A nanobody against sigma-70 region 2, one swap at a time

The target was sigma-70 region 2 from Cyanophyceae, possibly one domain of a larger protein: MNTPVKQNVKLETLKLFQEYEKNPKTRLRNKILELNFGLVRREAHHWVHQCPESYEDLVQVGSLGLIRAIERFSIGKGHAFSSFAIPYIRGEIQHYLREKNIQFVFPDAG

The starting binder was a nanobody of 113 residues: QVQLQESGGGLVQPGGSLRLSCAASGTDFSIFFMGWYRQAPGKERELVASILGGTTISYAESVEGRFTISRDNVKNTLYLQMNSLKPEDTAMYYCRDYVYDSWGQGTQVTVSS

In silico complex, binder last:
Amino acid sequence: MNTPVKQNVKLETLKLFQEYEKNPKTRLRNKILELNFGLVRREAHHWVHQCPESYEDLVQVGSLGLIRAIERFSIGKGHAFSSFAIPYIRGEIQHYLREKNIQFVFPDAG
Amino acid sequence: QVQLQESGGGLVQPGGSLRLSCAASGTDFSIFFMGWYRQAPGKERELVASILGGTTISYAESVEGRFTISRDNVKNTLYLQMNSLKPEDTAMYYCRDYVYDSWGQGTQVTVSS
Repeated sequence: MNTPVKQNVKLETLKLFQEYEKNPKTRLRNKILELNFGLVRREAHHWVHQCPESYEDLVQVGSLGLIRAIERFSIGKGHAFSSFAIPYIRGEIQHYLREKNIQFVFPDAG
Repeated sequence: QVQLQESGGGLVQPGGSLRLSCAASGTDFSIFFMGWYRQAPGKERELVASILGGTTISYAESVEGRFTISRDNVKNTLYLQMNSLKPEDTAMYYCRDYVYDSWGQGTQVTVSS
């Protein structure tokens, strides 16, 4: 983002996870969160036009999913972090919408 | 969208204290994920402290124990309490909101005798 030499989020995320698995400091977790927060924004943008909830609420809920994904991800399993994290983010948002949106009567079969 | 305005910078002696404020303005905005960055001349901008929700706080190693980030969601203001200031803390300080990916204009902190 701020440094043209390192614009590949995927590569930087992998380097941070290599350090994080060896020494799981909160600072490293938060760097991964910062670098990948666009995943939360993208999911929140997807849902904001499909429900009465605000963008801010969807972002807050989705961020919990991203945090859980960071804490559970293993670099040795052959998955890109974004592919691993998206179900966590989406799952938190969907759970929130179910709790708030009982009026639909029909849970998302999706 | 959100507009961010920093204040509270200034000239202070080594060992002194300053409290930075970042006032956020926008309809229905409340602080959720924000951080303070700093940039010294000729250096890259670096993360100093961040706050996510009410309980997830992180500090750069160089400021841990000396700086405290906090927020007031009634005033929509983010704070950075800076104690035991050192010359190496001299920089332009910026606040950032991650929800809208917005930056403030910065406030100068100068620590010198």

Residues were numbered sequentially along each chain, not by an antibody scheme. Every structure and outcome here was computed, and binding was never measured.

The site lay mainly on the target's helices. At the start, the binder's CDR1 placed Phe32 against target Gln60 and Ser63, and Phe33 against target Leu33 and Phe37. Ser58 in CDR2 rested on target Asn30, while framework Glu61 paired with target Lys25 and Arg27. CDR3, from Tyr98 to Asp101, reached across target Glu34, Phe37, Arg41, Tyr55, Glu56 and Val59. Each step made one swap in the current lead, meaning the best design up to that point, and was judged against it.

Step 1. The swap p.Val99Thr, in CDR3, was predicted to be strongly beneficial and gave us a new lead. Like valine, threonine made a backbone hydrogen bond to target Tyr55 and lay against target Tyr55 and Val59. It kept the branched shape while trading a methyl for a hydroxyl, which may have suited a partly exposed spot, but the unchanged contacts did not explain the gain.

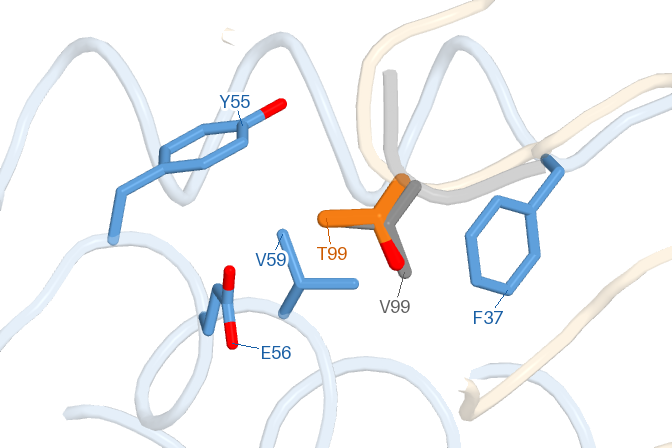
The binder's p.Val99Thr near target Phe37, Tyr55, Glu56 and Val59, with the old side chain gray, the new one orange and target residues blue. These views use one predicted model apiece and draw its polar contacts as dashes; the text follows the consensus of the predictions, so the two can differ.

Step 2. In CDR1, p.Phe33Tyr was predicted to be strongly deleterious. In the current lead, the phenylalanine nestled against target Leu33, Glu34 and Phe37. Tyrosine retained only Phe37, and the binder shifted. This largely nonpolar patch probably had little room for an added hydroxyl.

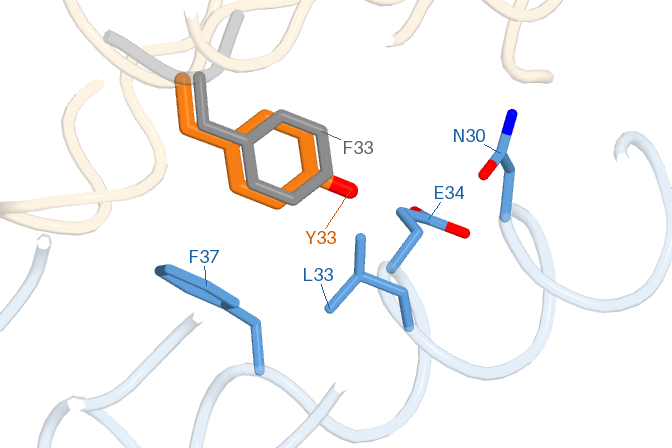
The binder's p.Phe33Tyr beside target Asn30, Leu33, Glu34 and Phe37.

Step 3. For p.Asp101Ser, in CDR3, the prediction was strongly deleterious. In the current lead, the aspartate both touched target Arg41 and formed a salt bridge with it. Serine kept the touch but had no charge to offer, which suggested that the ion pair was what mattered.

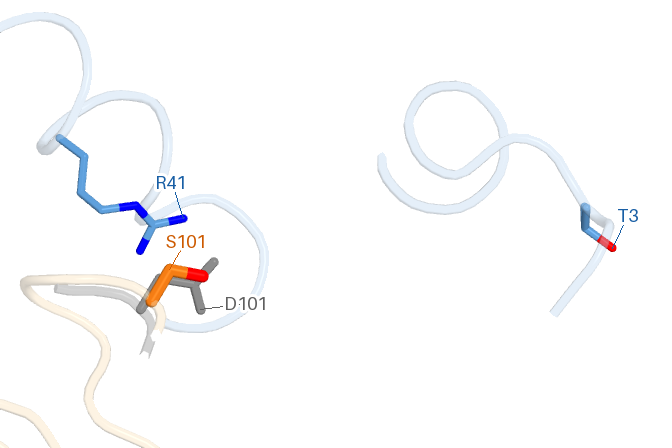
The binder's p.Asp101Ser with target Thr3 and Arg41.

Step 4. Back in CDR1, p.Phe33Pro was predicted to be deleterious. The contacts with target Leu33, Glu34 and Phe37 vanished, and the nanobody adopted a different pose, with proline against target Gln60 and Leu64. Proline is short and constrains the backbone. Together with the tyrosine result, this pointed to a need for a plain aromatic ring.

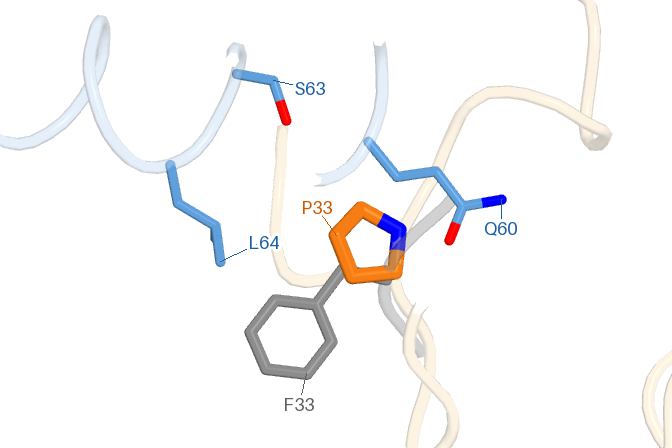
The binder's p.Phe33Pro near target Gln60, Ser63 and Leu64, with the old binder laid onto the new pose.

Step 5. The CDR2 swap p.Ser50Asn was predicted to be neutral, so serine stayed. It had no consistent contact with the target at this stage, and the longer asparagine only grazed target Glu34. So faint a contact apparently added little.

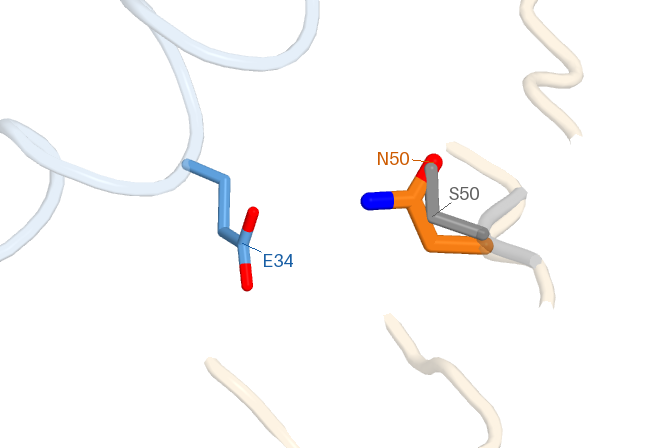
The binder's p.Ser50Asn next to target Glu34.

Step 6. A strongly deleterious effect was predicted for p.Ser58Gln, also in CDR2. Both residues sat against target Asn30, but with glutamine the binder's pose moved. The longer side chain may have been hard to accommodate so close to the target helix.

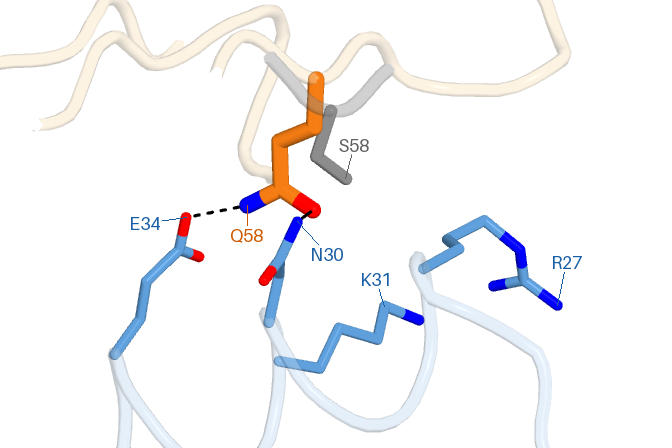
The binder's p.Ser58Gln among target Arg27, Asn30, Lys31 and Glu34.

Step 7. At the other CDR1 ring in the interface, p.Phe32Val was predicted to be strongly deleterious. Phenylalanine had covered target Gln60 and Ser63, whereas valine met Glu56 and Gln60. The binder's Leu52 picked up target Ser63, without making up the loss. A small branched group seemed a poor substitute for a broad, flat ring.

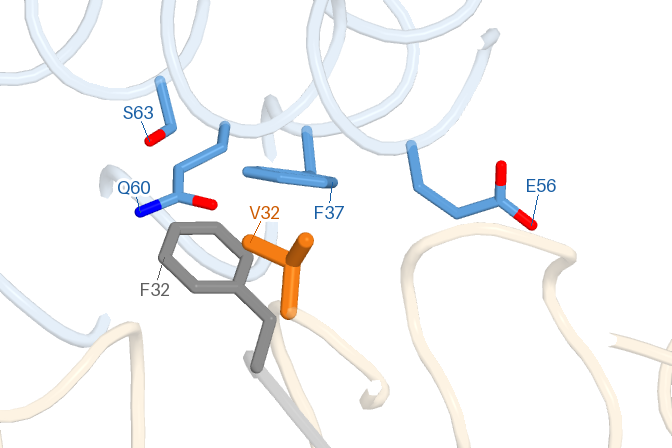
The binder's p.Phe32Val with target Phe37, Glu56, Gln60 and Ser63.

Step 8. At the same position, p.Phe32His was predicted to be strongly deleterious. Histidine gave up target Gln60 and Ser63 and merely brushed Glu56 as the binder shifted. Having a ring was apparently not enough, since this one was smaller and more polar than phenylalanine's.

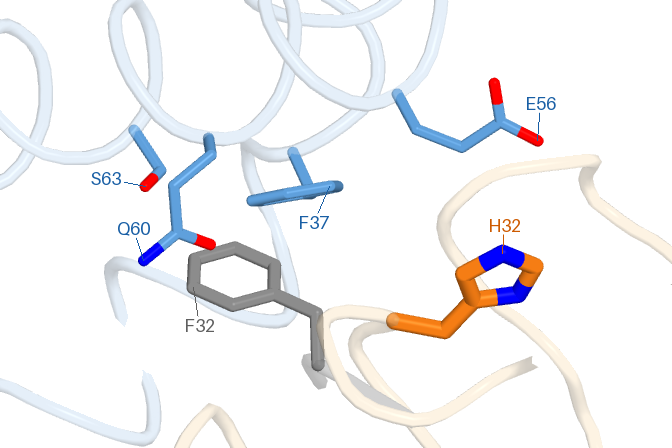
The binder's p.Phe32His with target Phe37, Glu56, Gln60 and Ser63.

Step 9. Earlier in CDR1, p.Phe29Ile came out as deleterious in the prediction. Phenylalanine had only skimmed target Glu56, and isoleucine made no lasting target contact, although the binder's Leu52 gained one with target Leu33. These small changes hardly explained the outcome. The ring may have helped to support its own loop.

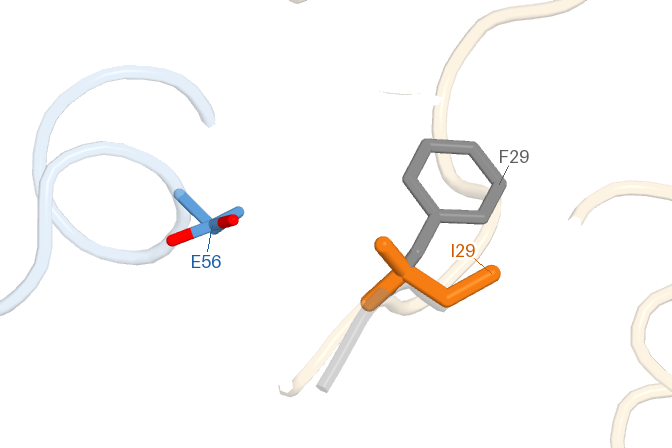
The binder's p.Phe29Ile near target Glu56.

Step 10. The prediction for p.Ile57Ser, in CDR2, was strongly deleterious. A glancing contact with target Asn30 gave way to an equally faint one with target Thr26, too little to account for such a drop. Isoleucine might instead have steadied the nanobody's strand, a job for which its branched, nonpolar side chain is well suited.

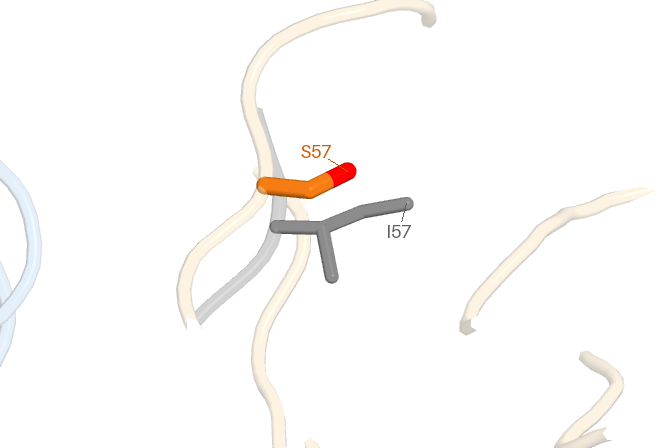
The binder's p.Ile57Ser, with no target residue close enough to be drawn.

Step 11. Next door, p.Thr56Ile was predicted to be beneficial, and it joined Thr99 in the current lead. Threonine had lightly touched target Arg29 and Asn30; isoleucine lightly touched Asn30 and Ile67, and the binder's Leu52 settled onto target Leu33. Extra nonpolar surface plausibly suited this edge of the site. However, the same Leu52 contact had appeared in step 9, so it did not guarantee a gain.

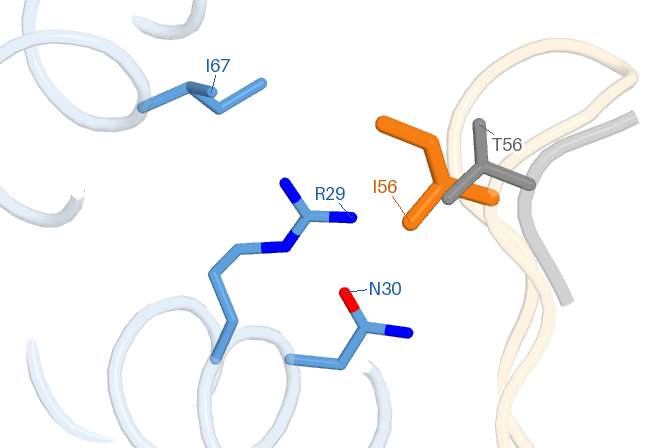
The binder's p.Thr56Ile beside target Arg29, Asn30 and Ile67.

Step 12. In CDR1, p.Phe32Ser was predicted to be strongly deleterious. The ring by now spanned target Val59, Gln60 and Ser63, and serine held on to none of them. The pose shifted, and the binder's Phe33 moved onto those residues while leaving target Glu34. A hydrogen bond that binder Ser50 had come to make with that glutamate also disappeared. One ring seemed unable to do the work of two.

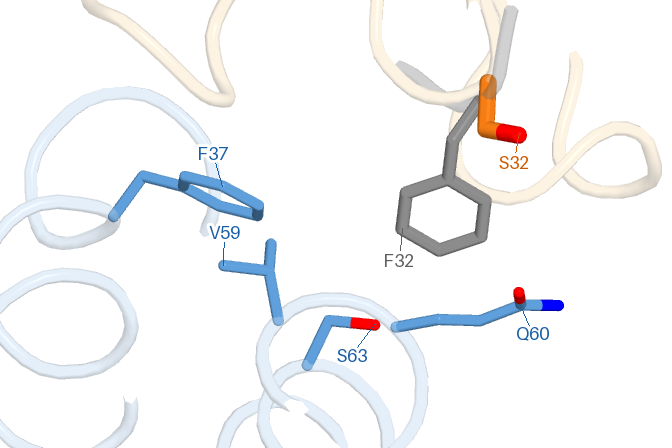
The binder's p.Phe32Ser with target Phe37, Val59, Gln60 and Ser63.

Step 13. Restoring the original CDR3 residue with p.Thr99Val was predicted to be deleterious. The backbone hydrogen bond to target Tyr55 and the packing against Tyr55 and Val59 again looked the same. The preference for threonine thus held alongside binder Ile56, though the contacts still offered no reason for it.

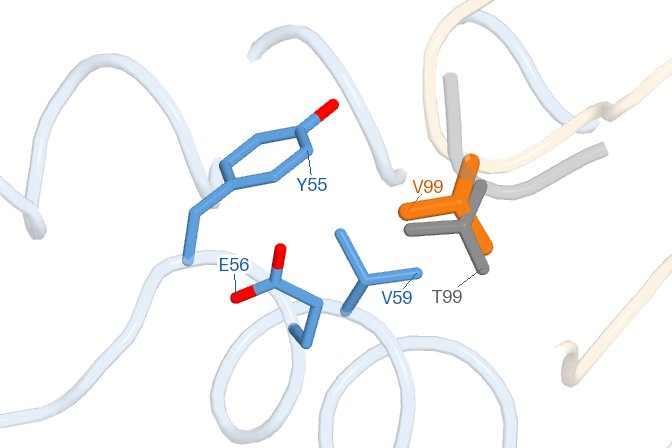
The binder's p.Thr99Val near target Tyr55, Glu56 and Val59.

Step 14. The neighboring swap, p.Tyr98Phe, was neutral by prediction and was not kept. Either ring lay against target Glu34 and Phe37, with a backbone hydrogen bond to target Arg41. The hydroxyl therefore appeared dispensable here, whereas adding one at binder position 33 had been costly.

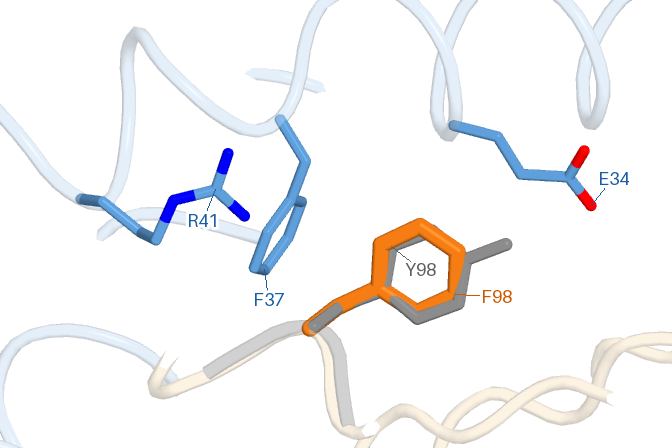
The binder's p.Tyr98Phe with target Glu34, Phe37 and Arg41.

Step 15. In CDR2, p.Ser58Thr was predicted to be neutral, leaving the current lead in place. Serine now only grazed target Arg27, Asn30 and Glu34. Threonine pressed against Asn30 and hydrogen-bonded to both Asn30 and Glu34, yet those extra bonds brought no clear advantage. Unlike glutamine, a short hydroxyl-bearing side chain seemed to fit in either form.

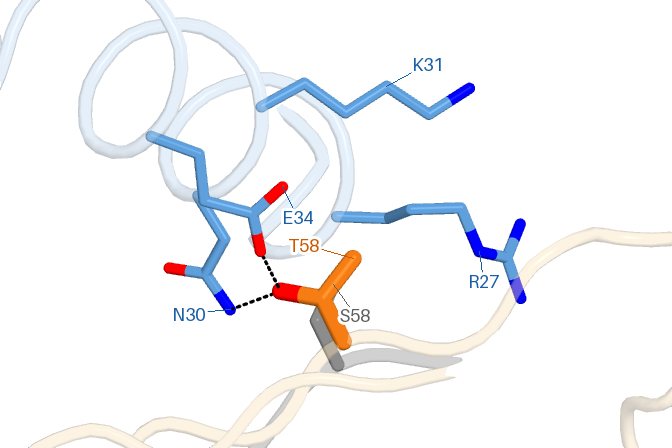
The binder's p.Ser58Thr among target Arg27, Asn30, Lys31 and Glu34.

Step 16. A beneficial effect was predicted for p.Ser30Arg, in CDR1, and the swap was kept. Arginine preserved serine's backbone hydrogen bond to target Glu56 and added salt bridges with target Glu56 and Asp57. Its long, positively charged side chain likely complemented this acidic pair without disturbing the existing contact.

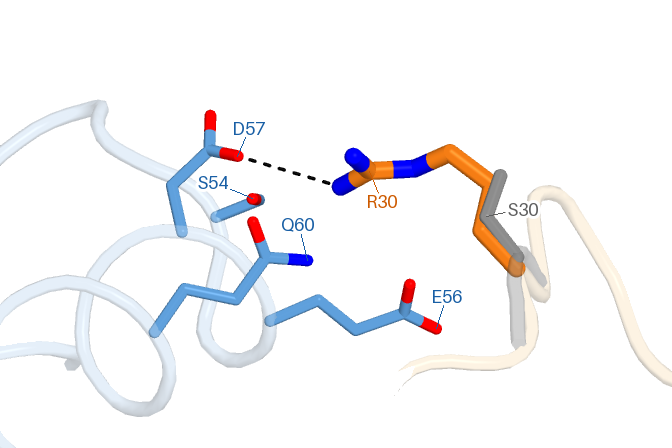
The binder's p.Ser30Arg near target Ser54, Glu56, Asp57 and Gln60.

The best design overall carried p.Ser30Arg/p.Thr56Ile/p.Val99Thr. It was predicted to be far better than the start, with a confidently modelled interface.

Its sequence was: QVQLQESGGGLVQPGGSLRLSCAASGTDFRIFFMGWYRQAPGKERELVASILGGTIISYAESVEGRFTISRDNVKNTLYLQMNSLKPEDTAMYYCRDYTYDSWGQGTQVTVSS

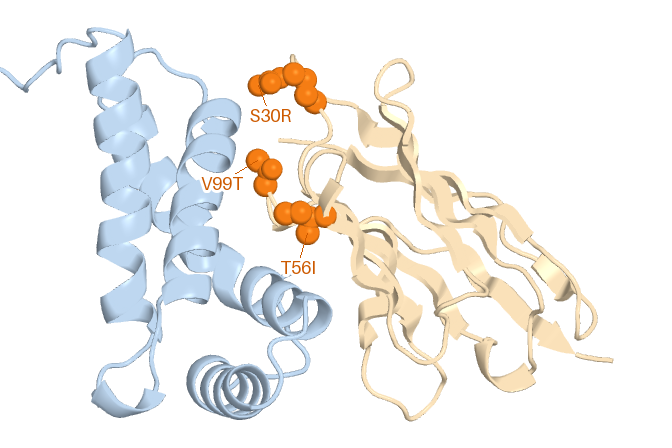
The whole final complex, with the target pale blue, the binder pale orange and the side chains that differ from the start as orange spheres.

So what did this target want? The predictions favored two phenylalanines at the heart of the binder's CDR1: position 32 over target Val59, Gln60 and Ser63, and position 33 against target Glu34 and Phe37. In CDR3, they accepted either tyrosine or phenylalanine at 98 and preferred threonine to valine at 99, beside target Tyr55. They also favored matched charges, with binder Arg30 facing target Glu56 and Asp57, and binder Asp101 facing target Arg41.

In CDR2, the predictions favored isoleucine at 56 and a short serine or threonine at 58, against target Asn30. Binder Leu52, Glu61 and Tyr100 also met the target, at Leu33, Arg27 and the Tyr55–Glu56 pair respectively, but were never varied. The changes to avoid, by prediction, were shrinking either central CDR1 ring or making it more polar, removing the charge at binder position 101, and putting a long side chain such as glutamine at 58. The predictions also favored keeping binder Phe29 and Ile57, even though both scarcely reached the target.